# Editing a minibinder against glycine cleavage system H protein

The target is a bacterial glycine cleavage system H protein, the lipoyl-bearing carrier that shuttles intermediates during glycine breakdown.

Target sequence: MTYPTEYKYTKDHEWLLVDGKTASVGLTDFAQKQLGDIVFVEVATKEGTQLDAEEPFGSVESVKAVSEFFSPVSGKVVAINTLLSDEPDAINTDPHSTWIIKIEMSDVKQLDGLLTAAQYEQFITAED

Starting binder, 64 residues in three helices: SEEERERIRRMFEALARYILKQLDPERADRALRELERAYEEFLREGNAEKFKRAFQRILRKAAQ

In silico complex, binder last:
């Protein structure tokens, strides 16, 4: 498994990909493996909503668990991935390309608190 | 609320699709009947949390 080096990661198994002021947020390959088949994704936020870092914004229903997911950074939601209403298992198939929301970051210094790919790989190895 | 009913409807549809995709016809029929009963109860009573618990129970049984 390869964790893209241009992404940032959280200990709650979210990834973040920055593009200018905007970032995409999704779930890591480690997370989807822990969850198993994903059947439903609830996104409990909408475009225009301000989120705080570490704020829950939805949940995943899978055969093994129900898990919340959290925003890695503070910012305003600018897009919600409508694919996940019909194809929630896209997270299983292609986790690092399947974003859940896009967020316009309000405090880019918060990126300094997120894990690099190397740090994330070390973290999940210790938790395994 | 209308938003909550729409979300529960989407959950119902998602689990129904999973059941039809994953289970043989006999098991699928039993799981779908159980899901339909839970959904009809939600429509009558409006208890979203009760439906969500039934959803998870049905899903986990279907995955066994």
């Amino acid at each position: 498994m390869t964790y893209p080096t241009e992404y940032k990661y959280t200990k709650d198994h979210e990834w973040l990909l920055v593009d200018g002021k905007t970032a995409s947020v999704g779930l890591t390959d480690f997370a989807q493996k822990q969850l198993g088949d994903i059947v439903f994704v609830e996104v409990a936020t909408k475009e225009g909503t301000q989120l705080d870092a570490e704020e829950p914004f939805g949940s995943v229903e899978s055969v093994k668990a129900v898990s919340e997911f959290f925003s890695p950074v503070s910012g305003k939601v600018v897009a919600i991935n409508t694919l996940l209403s019909d194809e929630p298992d896209a997270i299983n198939t292609d986790p690092h390309s399947t974003w859940i929301i896009k967020i316009e970051m309000s405090d880019v210094k918060q990126l300094d608190g997120l894990l690099t790919a190397a740090q994330y790989e070390q973290f999940i190895t210790a938790e395994d | 609320s209308e938003e909550e009913r729409e979300r529960i409807r989407r959950m119902f549809e998602a689990l129904a699709r999973y059941i039809l995709k994953q289970l043989d016809p006999e098991r699928a029929d039993r799981a779908l009947r159980e899901l339909e009963r839970a959904y009809e109860e939600f429509l009558r009573e409006g208890n979203a949390e009760k439906f969500k618990r039934a959803f998870q129970r049905i899903l986990r049984k279907a995955a066994q």

The site centres on target strands carrying nonpolar Val39, Phe40 and Val66 and acidic Glu42 and Glu61, with Asp37 and Val63 in adjoining loops. The binder meets it with helices 1 and 3. All structures and binding outcomes here are computed, not measured.

Each variant is made from the running best and compared with it, beginning with the starting design. Edited residues always belong to the binder.

## Arg17Met

Arg17, on helix 1, grazes target Ser85 and Asp86. What happens with an uncharged methionine?

Prediction: The variant comes out far behind and is dropped. Met17 finds no lasting partner, binder Lys21 loses its salt bridge to target Asp89, and binder Tyr18 stops resting against target Asp37. Positive charge may matter near this acidic patch.

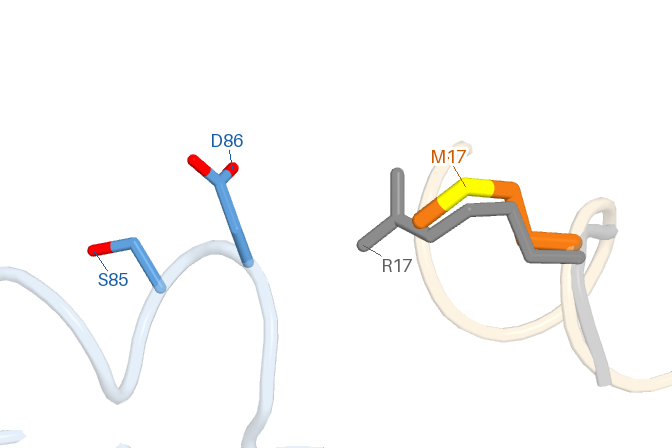
Arg17Met near target Ser85 and Asp86, with the old side chain gray, the new one orange and target residues blue. Each close-up shows one of several predicted models, with close polar atoms joined by dashes; some don't hold up in repeat predictions, and the text doesn't count them.

## Tyr18Phe

Tyr18, on helix 1, lies against target Asp37, Val39 and Val63 and hydrogen-bonds to the aspartate. How does the design fare without its hydroxyl?

Prediction: It is less likely to bind, by the model, so tyrosine stays. Phe18 keeps both valines but loses Asp37, which probably explains the setback.

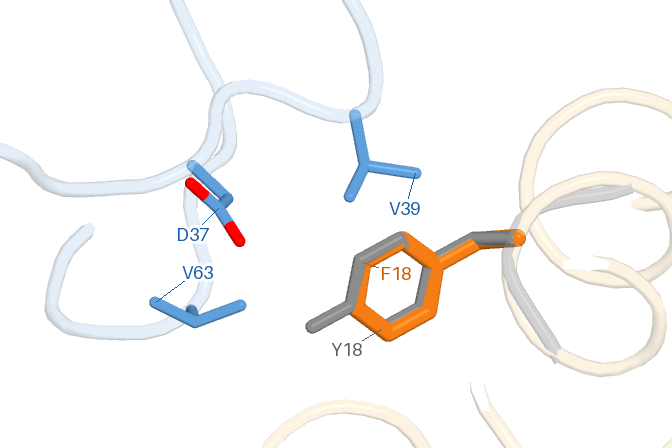
Tyr18Phe with target Asp37, Val39 and Val63.

## Gln56Arg

On helix 3, Gln56 hydrogen-bonds to target Glu61 and touches Val66. What does arginine do here?

Prediction: This variant comes out ahead and becomes the running best. Arg56 contacts both residues and forms a salt bridge with Glu61. A charged partner appears to suit this carboxylate better than a neutral amide.

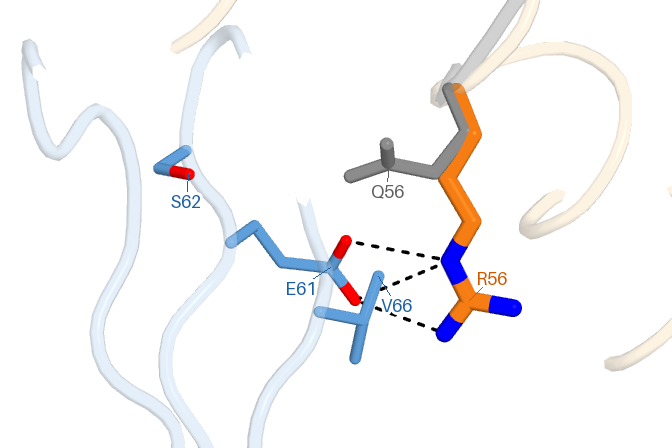
Gln56Arg with target Glu61, Ser62 and Val66.

## Arg7Ile + Leu59Phe

Arg7, on helix 1, touches target Phe40 and forms a salt bridge with Glu42. Leu59, on helix 3, nestles against target Val39, Ser62 and Val63. What follows from isoleucine at 7 and phenylalanine at 59?

Prediction: The pair falls far behind and is discarded. The model cannot place the binder reliably. The ring may crowd position 59, but neither edit is isolated.

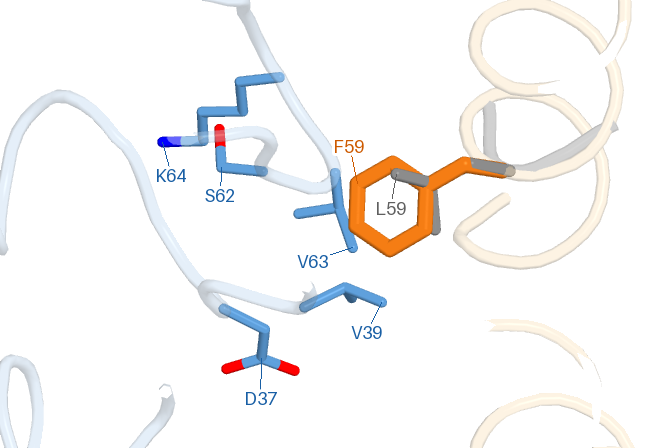
Leu59Phe, overlaid on the earlier design's pose, with target Asp37, Val39, Ser62, Val63 and Lys64.

## Met11Glu

Met11, on helix 1, spans target Phe40 and Glu61. How does glutamate compare?

Prediction: Binding is much less likely, by the model, and methionine stays. Glu11 still touches Phe40 but brings negative charge close to Glu61, which loses its salt bridge with binder Arg56. Repulsion is a likely cause.

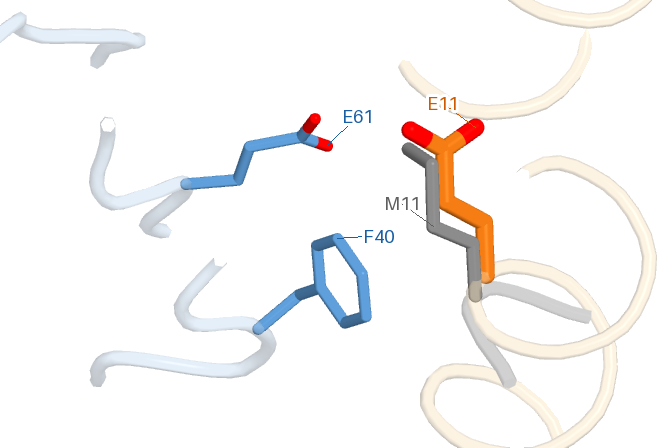
Met11Glu with target Phe40 and Glu61.

## Arg10Gly

Arg10, on helix 1, leans on target Phe40 and hydrogen-bonds to Ser85. What if it becomes glycine?

Prediction: The variant lands far behind, so arginine remains. Gly10 only skims Phe40, and the hydrogen bond is gone. Lost coverage of the ring probably contributes, and glycine may also loosen the helix.

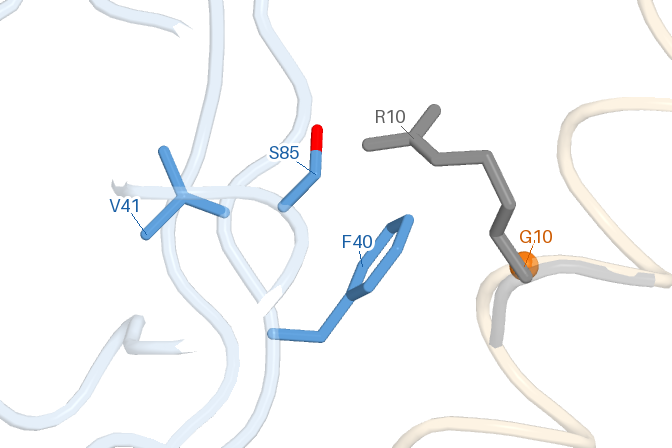
Arg10Gly with target Phe40, Val41 and Ser85.

## Glu6Asp + Arg17Lys

On helix 1, Glu6 has no regular partner on the target, while Arg17 brushes target Ser85 and Asp86. What comes of two edits that preserve charge?

Prediction: Together they come out ahead, and both enter the running best. Asp6 stays out of contact, while Lys17 hydrogen-bonds to the backbone of target Asp86. That bond is a plausible reason, though the edits' effects cannot be separated.

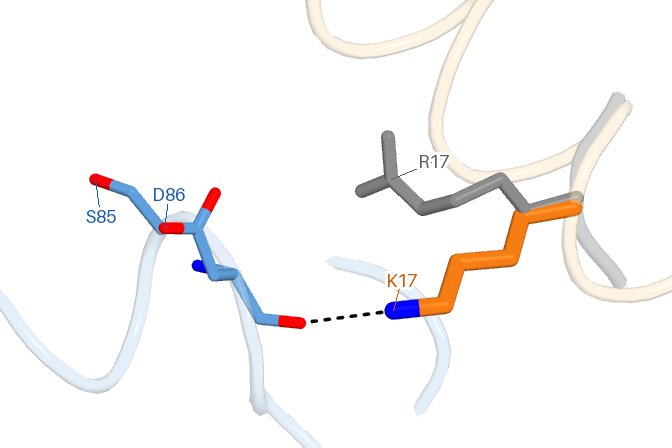
Arg17Lys with target Ser85 and Asp86.

## Met11Val

Met11 still reaches target Phe40 and Glu61. How does valine, also nonpolar, serve here?

Prediction: This design is far less likely to bind and is set aside. No dependable bound arrangement emerges. Short, branched valine may lack methionine's reach, and it is generally less suited to helices.

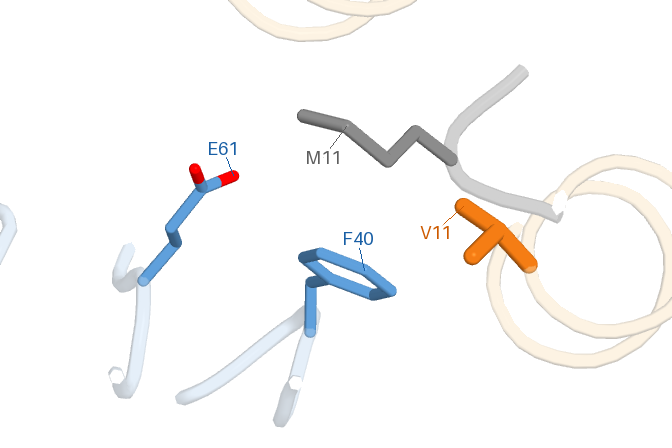
Met11Val with target Phe40 and Glu61.

## Lys17Leu

Lys17 donates a hydrogen bond to the backbone of target Asp86. What does leucine change?

Prediction: It puts the design far behind, and lysine is kept. Leu17 makes no persistent contact. As with methionine earlier, a nonpolar side chain seems to offer this polar patch little.

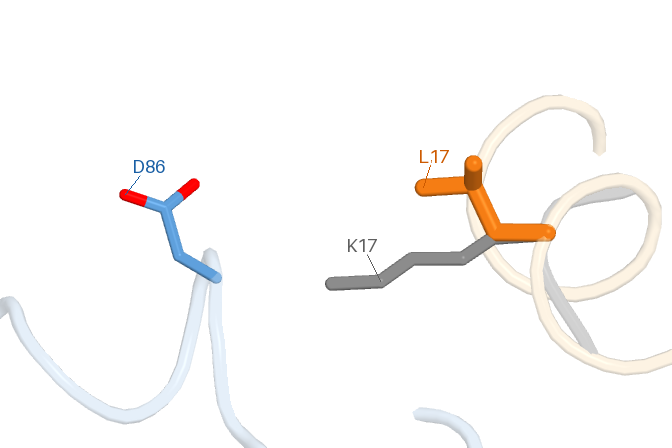
Lys17Leu with target Asp86.

## Phe55Lys + Leu59Trp

On helix 3, Phe55 rests against target Glu61, and Leu59 against target Val39, Ser62 and Val63. How do lysine and tryptophan fare in their places?

Prediction: The variant trails by a wide margin, with no reliable placement on the target, and neither edit is kept. Both variants with an aromatic residue at 59 behave this way, suggesting limited room, but each carries another edit.

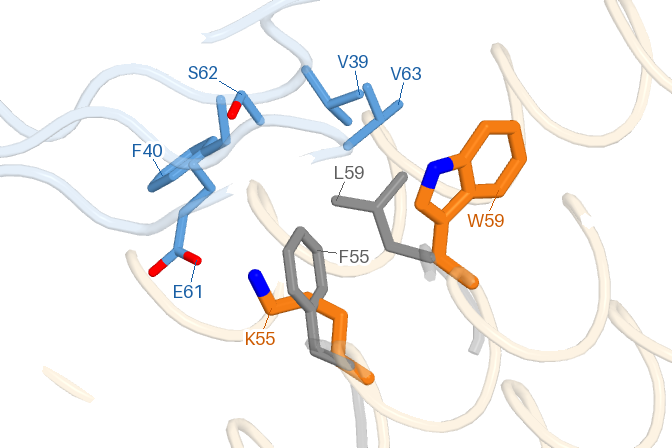
Phe55Lys + Leu59Trp, overlaid on the earlier design's pose, with target Val39, Phe40, Glu61, Ser62 and Val63.

## Arg7Leu

Arg7 lies across target Phe40 and Glu42, pairing with the glutamate's charge. What is the effect of leucine?

Prediction: By the model, this variant is more likely to bind, and it becomes the running best. Leu7 touches both residues without a salt bridge. Nonpolar contact beside Phe40 may be worth more than the ion pair, for which water competes.

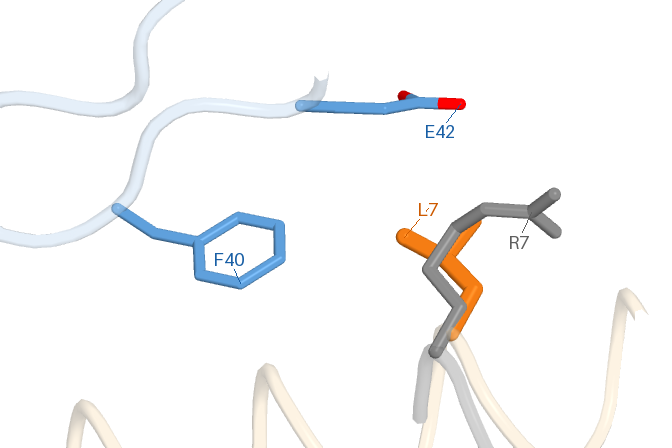
Arg7Leu with target Phe40 and Glu42.

## Ala14Ile

Ala14, on helix 1, now sits against target Phe40. What does a larger nonpolar side chain bring?

Prediction: The design comes out far behind, so alanine stays. Ile14 keeps Phe40 and adds target Pro88, but binder Met11, Lys17 and Leu59 lose their respective contacts with target Glu61, Asp86 and Ser62. The added bulk probably shifts the binder.

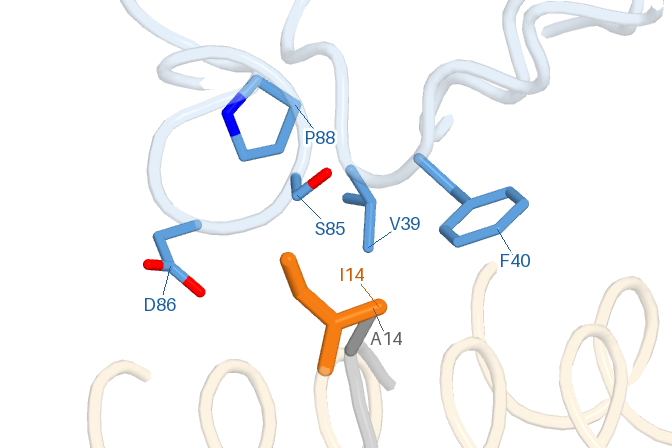
Ala14Ile with target Val39, Phe40, Ser85, Asp86 and Pro88.

## Glu2Arg + Asn47Asp

Neither Glu2, on helix 1, nor Asn47, in a loop, consistently touches the target. Does changing their charges matter?

Prediction: The variant comes out about level, and the running best stands. Neither new residue engages the target, which fits the outcome, although binder Tyr18 picks up contact with target Val63.

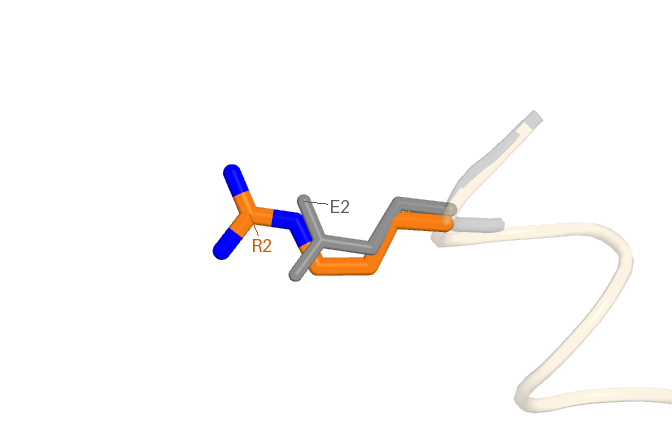
Glu2Arg, with no target residue near enough to draw.

## Leu7Arg + Arg60Glu

Leu7 contacts target Phe40 and Glu42, while Arg60, on helix 3, hydrogen-bonds to the backbone of target Lys64. What happens with arginine at 7 and glutamate at 60?

Prediction: Modelled binding becomes much less likely, and the pair is dropped. Arg7 regains its salt bridge with Glu42, but Glu60 loses the backbone bond and only grazes target Val63. Both edits may contribute: leucine has already outperformed arginine at 7, and a carboxylate cannot donate a hydrogen bond.

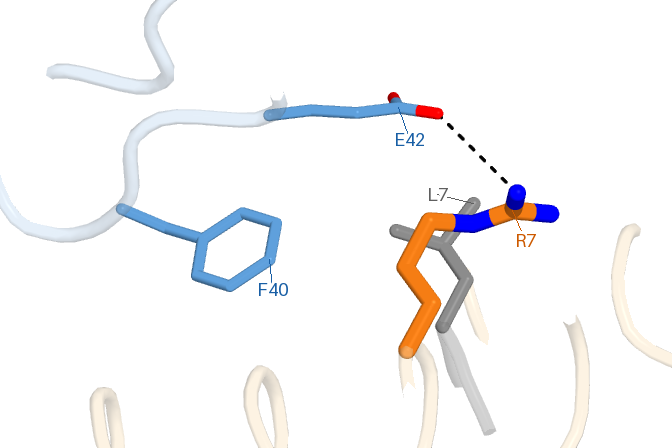
Leu7Arg with target Phe40 and Glu42.

## Leu15Met

Leu15, on helix 1, makes glancing contact with target Val39. How does the more flexible methionine do?

Prediction: It finishes far behind, and leucine remains. Met15 touches Val39 just as lightly, while binder Ala14 loses target Phe40. These contacts do not explain so large a drop.

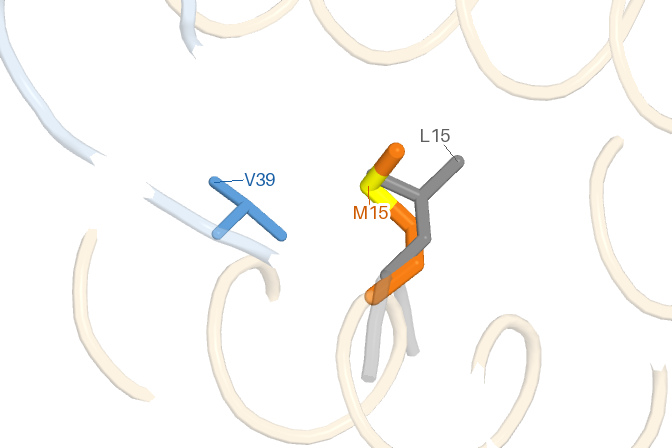
Leu15Met with target Val39.

## Phe55Leu

Phe55 lies against target Glu61. What if leucine replaces it?

Prediction: The model rates binding far less likely, so phenylalanine stays. Leu55 has no sustained target contact, though binder Tyr18 regains target Val63 and its hydrogen bond to Asp37. The ring's reach seems to matter more than those gains.

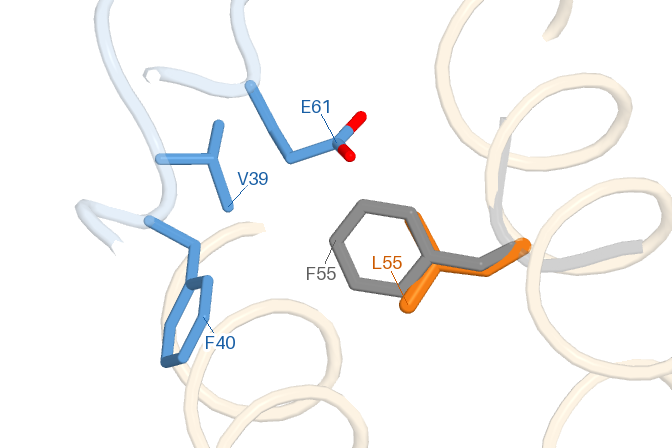
Phe55Leu with target Val39, Phe40 and Glu61.

## Lys17Arg + Glu41Ser

Lys17 bonds to the backbone of target Asp86, while binder Glu41, on helix 2, has no stable target partner. How do arginine and serine compare?

Prediction: The pair comes out far behind and is not kept. Arg17 bonds to the backbone of target Ser85 instead, and Ser41 stays out of contact. This fits a preference for lysine at 17, but serine could also weaken helix 2.

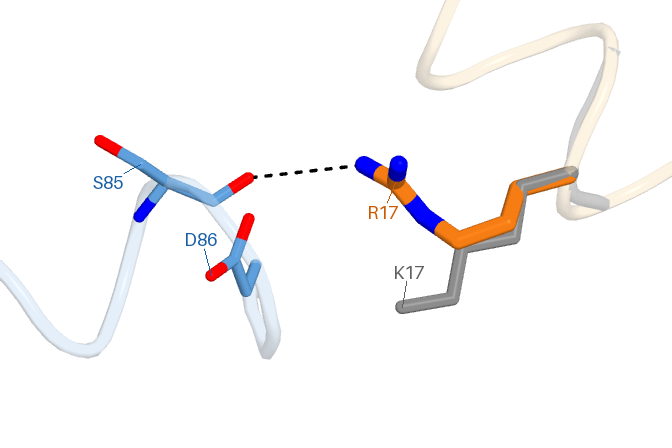
Lys17Arg with target Ser85 and Asp86.

## Glu6Asp + Arg7Leu + Arg17Lys + Gln56Arg

The overall best design carries these four edits. It comes out far ahead of the start in the prediction, with a confidently modelled interface.

Final sequence: SEEERDLIRRMFEALAKYILKQLDPERADRALRELERAYEEFLREGNAEKFKRAFRRILRKAAQ

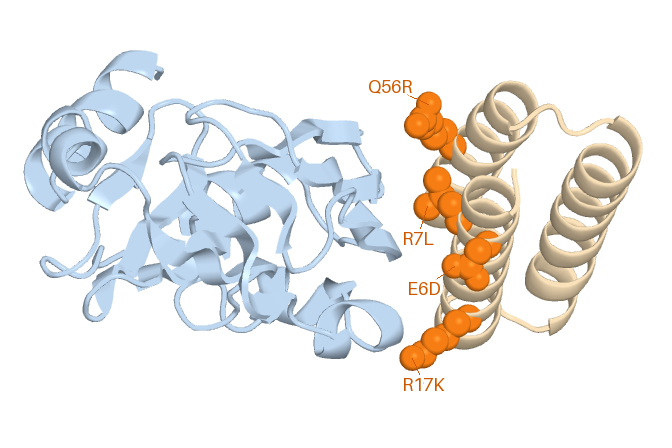
The whole final complex, with the target pale blue, the binder pale orange and side chains that differ from the start as orange spheres.

## What this target wants from a binder

On helix 1, the predictions favor surrounding target Phe40 with leucine at 7, arginine at 10, a long nonpolar methionine at 11 and a small alanine at 14. They also favor lysine at 17, reaching the backbone of target Asp86, and Leu15 and Tyr18 near target Val39, although the tyrosine's bond to Asp37 is absent from the final model.

On helix 3, they favor an aromatic ring at 55 and a positive arginine at 56 beside target Glu61. Binder Leu59 covers target Val39, Ser62 and Val63, with the unedited binder Ala63 alongside, and binder Arg60 bonds to the backbone of target Lys64.

The predictions argue against glycine at 10, acidic or short branched residues at 11, bulk at 14, nonpolar residues at 17, and even the conservative edits tried at 15, 18 and 55. Aromatic residues at 59 and glutamate at 60 also look unfavorable, though that evidence comes only from paired edits.